Tuning a nanobody against an Enterococcus IrrE-like protein

The surface this nanobody covers on its target, an IrrE N-terminal-like domain-containing protein from Enterococcus, has three main parts: an exposed strand, a helix bearing tryptophans and an arginine, and an acidic helix bordered by hydrophobic side chains and a loop. The structures and binding changes described here all come from computation, and none has been observed experimentally.

Target sequence: MNDFENLLDKVNSEVPVIELPLEEDTGYTGLYRNNRIYLDKTKSDRKKKVVLAEEFGHHKRTIGNILNYKDPEAWKEEWRARRYGIELLITLDDLLDCALNGCNNIYECSEHLNVTPEFFEDTLLHYFNKYGKYHYHRNFKFTFDNEFIFVESLKVFG

Starting nanobody: QVQLQESGGGLVQSGGSLRLSCAASRNISDFFRFGWYRQAPGNQRELVASIYRNGATFYVDSVKGRFTISRDIAENTVYLQMNSLNPEDTAVYYCKGRLAEGYGDREYWGKGTQVTVSS

Numbering runs sequentially along each chain, with no antibody scheme. The binder's CDR3 lies along the target's strand, T29 to Y32. CDR1 and CDR2 reach target W75 and W79 and the acidic helix carrying E118, E121 and D122. Each variant is made from the incumbent, the best design so far, and compared with it.

We begin with R33→H and Y103→R. Binder R33 forms salt bridges with target E118 and E121, while Y103 pairs its backbone with target Y32 and rests its ring against Y32, H58 and I66. This variant's predicted engagement with the target fades sharply, and it is dropped. No reliable pose emerges. Histidine, shorter and mostly neutral, is probably a poor partner for the glutamates, though either change could be responsible.

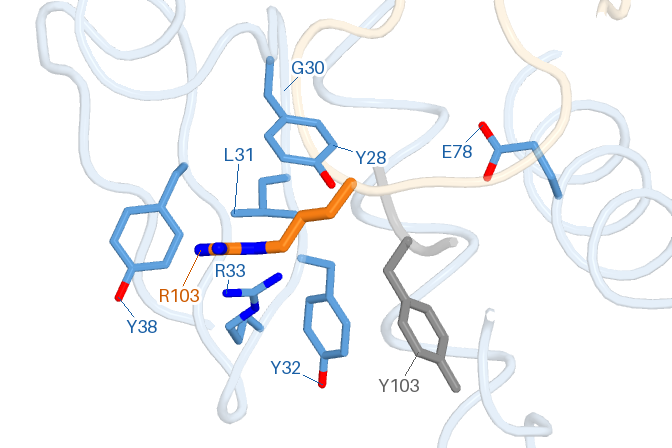
Y103→R laid onto the earlier pose near target Y28, L31, Y32 and E78, with the old side chain gray, the new one orange and target residues blue. Throughout, dashed lines are the polar contacts of just the one model drawn; the text goes by what most predictions agree on, which may be fewer bonds.

Next come Y103→K and E107→N. Binder Y103 has the contacts just described, and E107 bridges to target K47 while sitting near the like-charged E118. The computed binding call is a large loss, so the incumbent stays. Again the model cannot place the binder with confidence. Giving up both an aromatic contact and a salt bridge may cost more than easing the repulsion returns.

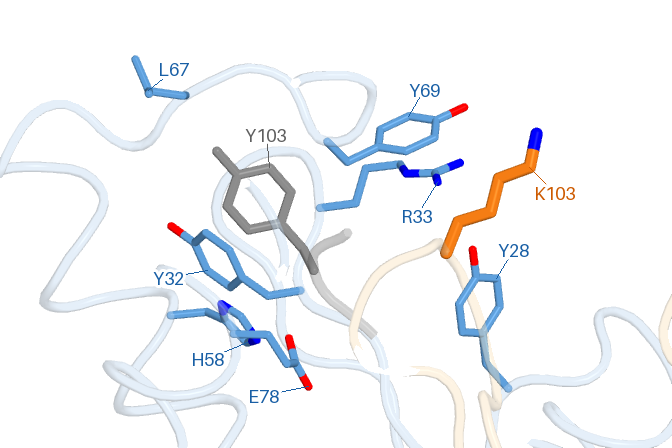
Y103→K laid onto the earlier pose near target Y32, H58, L67 and Y69.

The following variant combines N54→S, F58→M and D105→T. Binder N54 grazes target L125, and F58 lies against I106, E121, L124, N146 and E147. D105 pairs its backbone with target T29 and G30, and its carboxylate bridges to R82 but sits close to E54. The model suggests these changes render the binder more potent at binding, and the variant becomes the incumbent. S54 has no steady contact, M58 settles against target E121, L125 and N146, and T105 keeps the backbone pairing while hydrogen bonding to E54 and E55. A neutral hydroxyl plausibly suits that acidic spot better than a carboxylate, but the credit cannot be divided among the three.

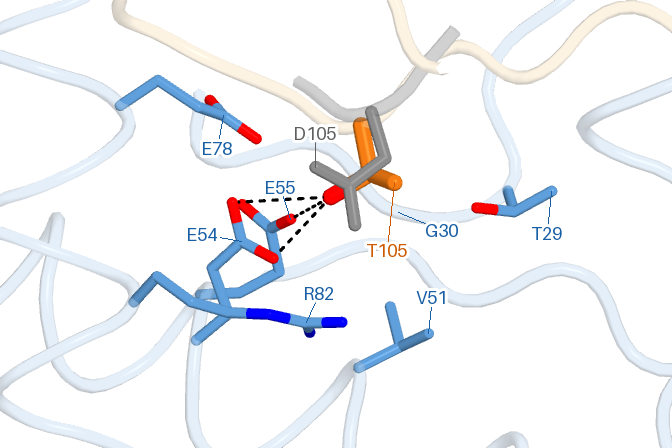
D105→T beside target T29, G30, E54, E55 and R82.

Now take Y52→R, G102→L and G104→T. Binder Y52 lies across target E121, D122 and L125 and hydrogen bonds to D122. The G102 backbone bonds to target H58, and G104 brushes Y28, G30, L31 and their neighbors. Introduced into the incumbent, these changes produce a large predicted loss and are discarded. There is no trustworthy pose to inspect. Arginine might seem suited to the acidic helix, but it sacrifices the ring, and replacing both glycines may crowd or stiffen CDR3.

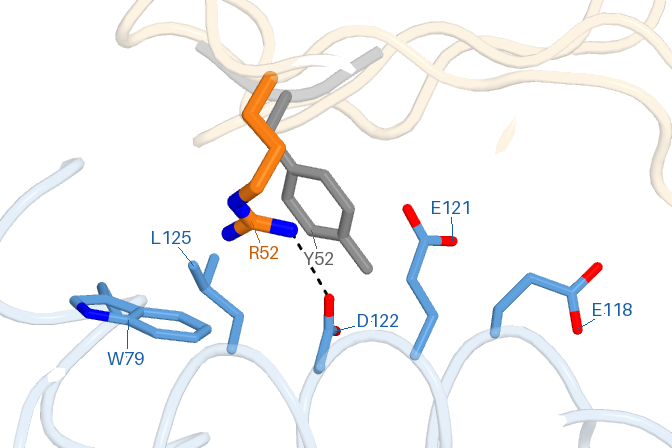
Y52→R among target W79, E118, E121, D122 and L125.

R98→V is tried alone. Binder R98 forms a salt bridge with target D122 but also lies near the positive R82. The variant's modelled engagement intensifies, and it takes over as incumbent. Valine only skims R82, while binder R33 shifts its salt bridge from E121 to D122, itself coming near R82. My inference is that this spot has little use for a second arginine: removing R98 relieves its repulsion, and R33 takes over the acidic partner.

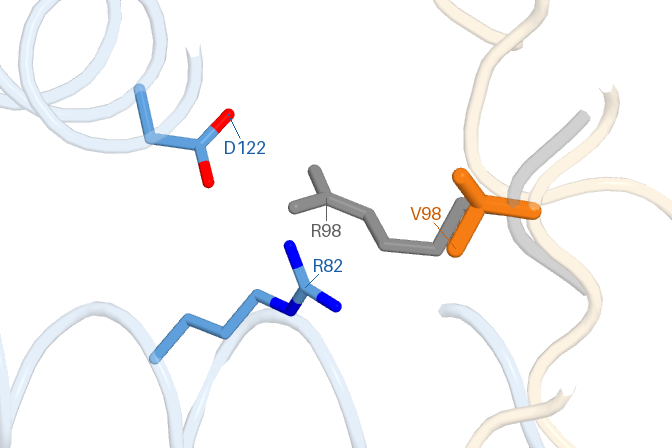
R98→V next to target R82 and D122.

Then come Y103→W and R106→G. Binder Y103 pairs with the target's Y32 backbone and touches Y32 and H58, while R106 bonds to the T26 backbone and lies over G27 and Y28. The predicted call is a loss, and neither change is kept. Tryptophan retains the pairing, contacts target L31 and R33, and bonds to the L67 backbone, but G106 makes only faint contact. The larger ring may fail to repay the lost arginine contacts.

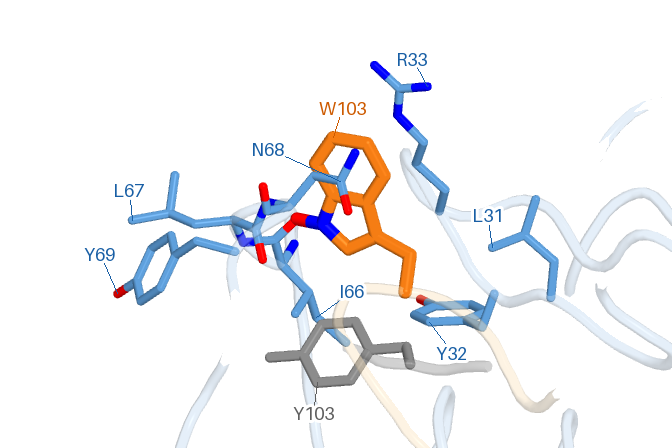
Y103→W among target L31, Y32, R33, I66 and L67.

G104→Q and T105→S alter the middle of the same stretch. Binder G104 lightly touches target Y28, G30, L31 and E78, and T105 pairs with T29 and G30. Together they are expected to render the binder far less potent, leaving the incumbent in place. Q104 reaches target Y28 and L31, and S105 bonds to E78 and R82, but the backbone pairing at both binder positions 103 and 105 disappears. The new side-chain contacts appear to come at the price of pulling CDR3 off the strand.

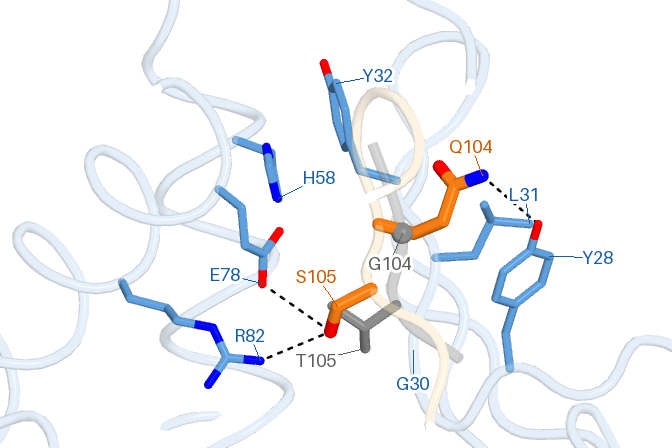
G104→Q and T105→S near target Y28, G30, L31, Y32, E78 and R82.

G104→S changes only that glycine, with its light contacts along the target's strand. Introduced into the incumbent, it produces a computed loss and is set aside. Serine sits against target Y28 and L31, and no bond is lost, so the contacts do not explain the result. The position may need glycine's backbone freedom or its lack of bulk.

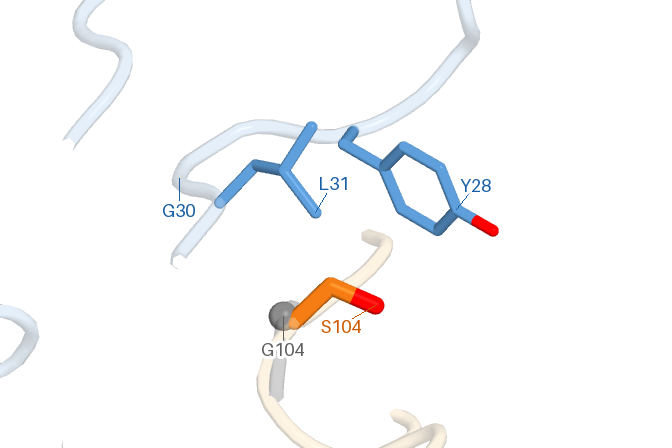
G104→S beside target Y28, G30 and L31.

The next pair is F34→M and R53→G. Binder F34 has no steady target contact, and R53 leans on target W75. Predicted engagement intensifies, making this variant the incumbent. M34 remains out of contact and G53 scarcely reaches W75, but binder S54 now meets W75, Y52 meets W79 and F32 meets D122. Some hydrogen bonds are lost, including that from binder D61 to target N105. Removing the long arginine may let CDR2 settle against the tryptophans, although an indirect effect of M34 is also possible.

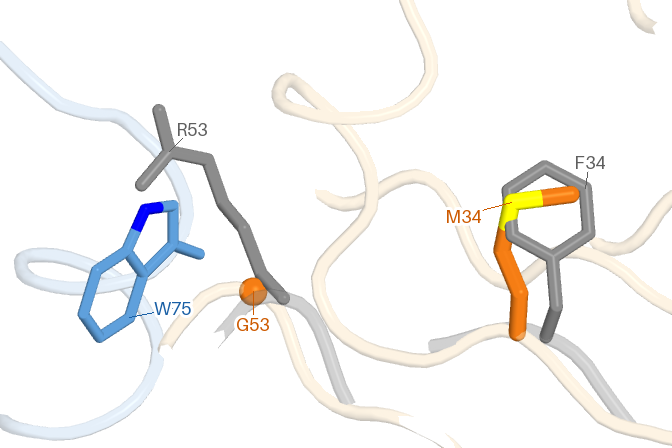
R53→G and F34→M, shown with target W75.

S50→K comes with Y103→H. Binder S50 hydrogen bonds to target E121, and Y103 now holds the target only through its backbone pairing with Y32. The modelled call is a loss, so the incumbent is retained. K50 bridges to target E121 and D122, and H103 keeps the pairing while touching Y32 and H58. However, binder F32, Y37 and L47 lose contacts with target D122, E118 and Y107, respectively. Fitting in a lysine may disturb its neighbors, though the histidine's share is unknown.

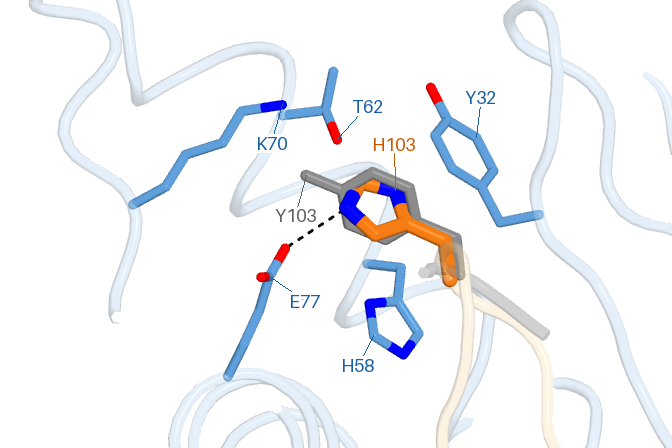
Y103→H near target Y32, H58, T62 and E77.

Next are Y52→Q and G104→A. Binder Y52 spans target W79, E121, D122 and L125, bonding to both the backbone and side chain of D122, while G104 brushes Y28, G30 and L31. The model expects a far less potent binder, and the pair is dropped. Glutamine keeps a bond to D122 and contact with L125 but gives up W79 and E121, and A104 meets Y28. Binder M58 also leaves target L124 and L125. Losing the broad ring probably hurts, as may any side chain at 104.

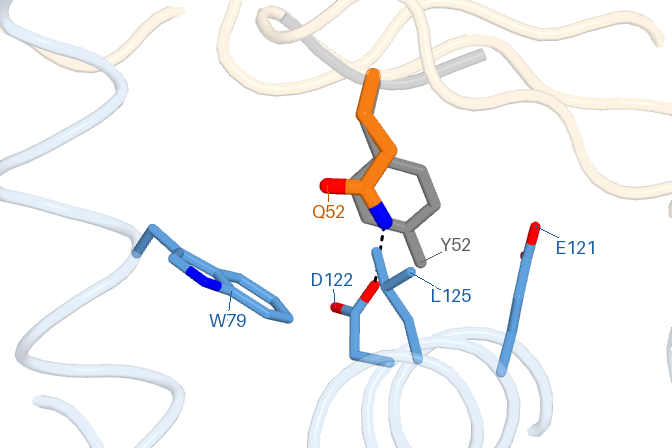
Y52→Q among target W79, E121, D122 and L125.

Another variant combines F32→Y, Y59→N and E107→Y. Binder F32 nestles among target W75, E78, W79, R82 and D122, Y59 pairs its backbone with N146, and E107 touches T29 and bridges to K47. Introduced into the incumbent, the set produces a large predicted loss and goes no further. The tyrosine at 32 bonds to D122 but leaves W75, N59 keeps its pairing, and the tyrosine at 107 offers K47 a hydrogen bond in place of the salt bridge. Binder Y52 also loses target W79. Poorer contact with the tryptophans and the missing charge pair are both plausible causes.

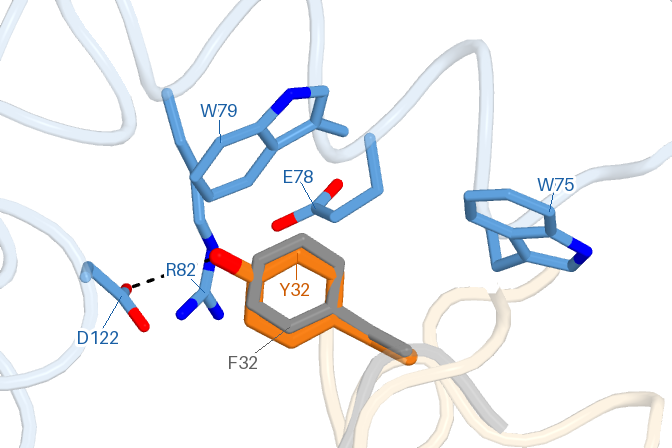
F32→Y among target W75, E78, W79, R82 and D122.

With S54→I and Y59→S, the residues replaced are binder S54, which touches target W75, and Y59, backbone-paired with N146. Computed engagement fades, and the incumbent stands. Isoleucine still touches W75, while S59 trades the N146 pairing for hydrogen bonds to target E147. These contacts offer no clear explanation.

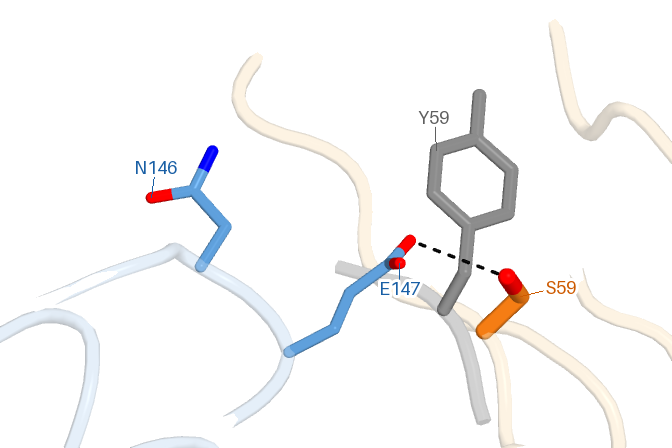
Y59→S beside target N146 and E147.

R33→D reverses the charge of binder R33, which bridges to target D122 and lies near R82. The predicted call is a large loss, and the change is rejected. The model finds no convincing pose. Whatever aspartate might gain from R82 is probably outweighed by losing the salt bridge and facing the acidic helix with a like charge.

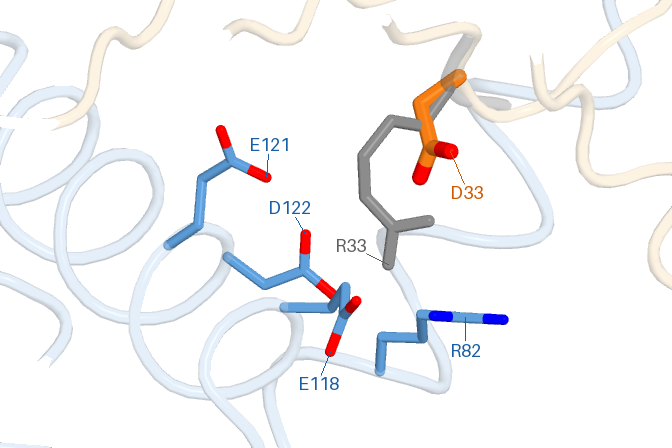
R33→D laid onto the earlier pose near target R82, E118, E121 and D122.

S54→G removes the binder side chain that touches target W75. It is predicted to leave the binder about equally potent, and the incumbent is kept. Glycine only grazes W75, and binder Y59 loses its pairing with target N146, which suggests that neither contact carries much weight here.

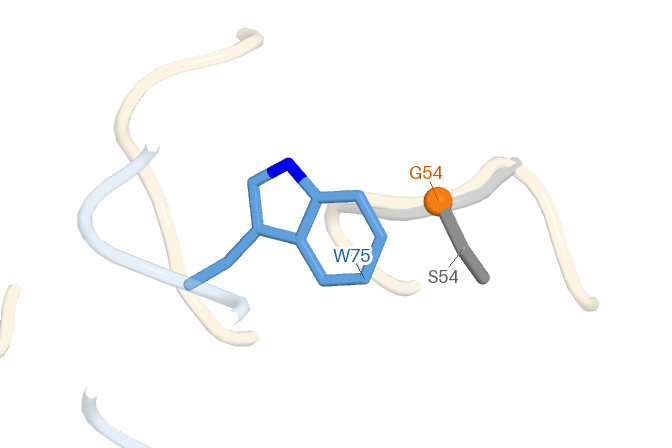
S54→G next to target W75.

The best design overall carries F34→M, R53→G, N54→S, F58→M, R98→V and D105→T. It has a confidently modelled interface and is predicted to bind far better than the starting nanobody.

Final nanobody: QVQLQESGGGLVQSGGSLRLSCAASRNISDFFRMGWYRQAPGNQRELVASIYGSGATMYVDSVKGRFTISRDIAENTVYLQMNSLNPEDTAVYYCKGVLAEGYGTREYWGKGTQVTVSS

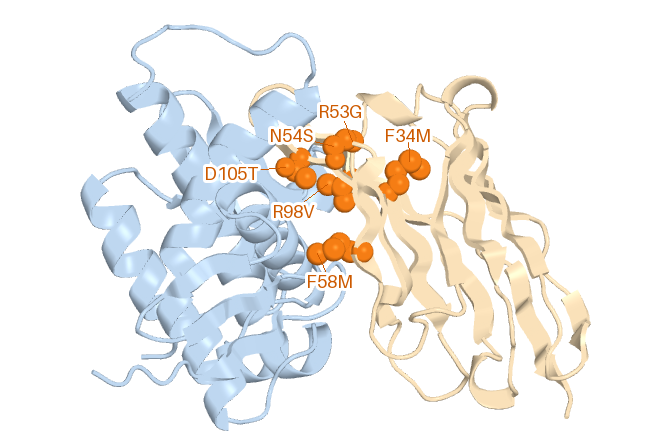
The final complex, with the target pale blue, the binder pale orange and the side chains that differ from the start as orange spheres.

The predictions favor a binder whose CDR3 stays paired with the target's T29 to Y32 strand through the backbones of positions 103 and 105. Glycine is preferred at 104, where even serine costs predicted binding. The best design also keeps tyrosine at 103, neutral threonine at 105, arginine at 106 over target Y28, and glutamate at 107 facing target K47, though these were only changed alongside other positions.

Across the helices, the predictions favor the rings of binder F32 and Y52 against the target's tryptophans and D122, small residues at 50, 53 and 54, and methionine at 58 against target L124 and L125, again largely on evidence from combined changes. The clearest charge preferences are arginine over aspartate at binder 33, facing target D122, and valine over arginine at 98, beside target R82. They argue against adding bulk along the strand, putting an acid at 33, or assuming that an acidic surface rewards every extra positive charge.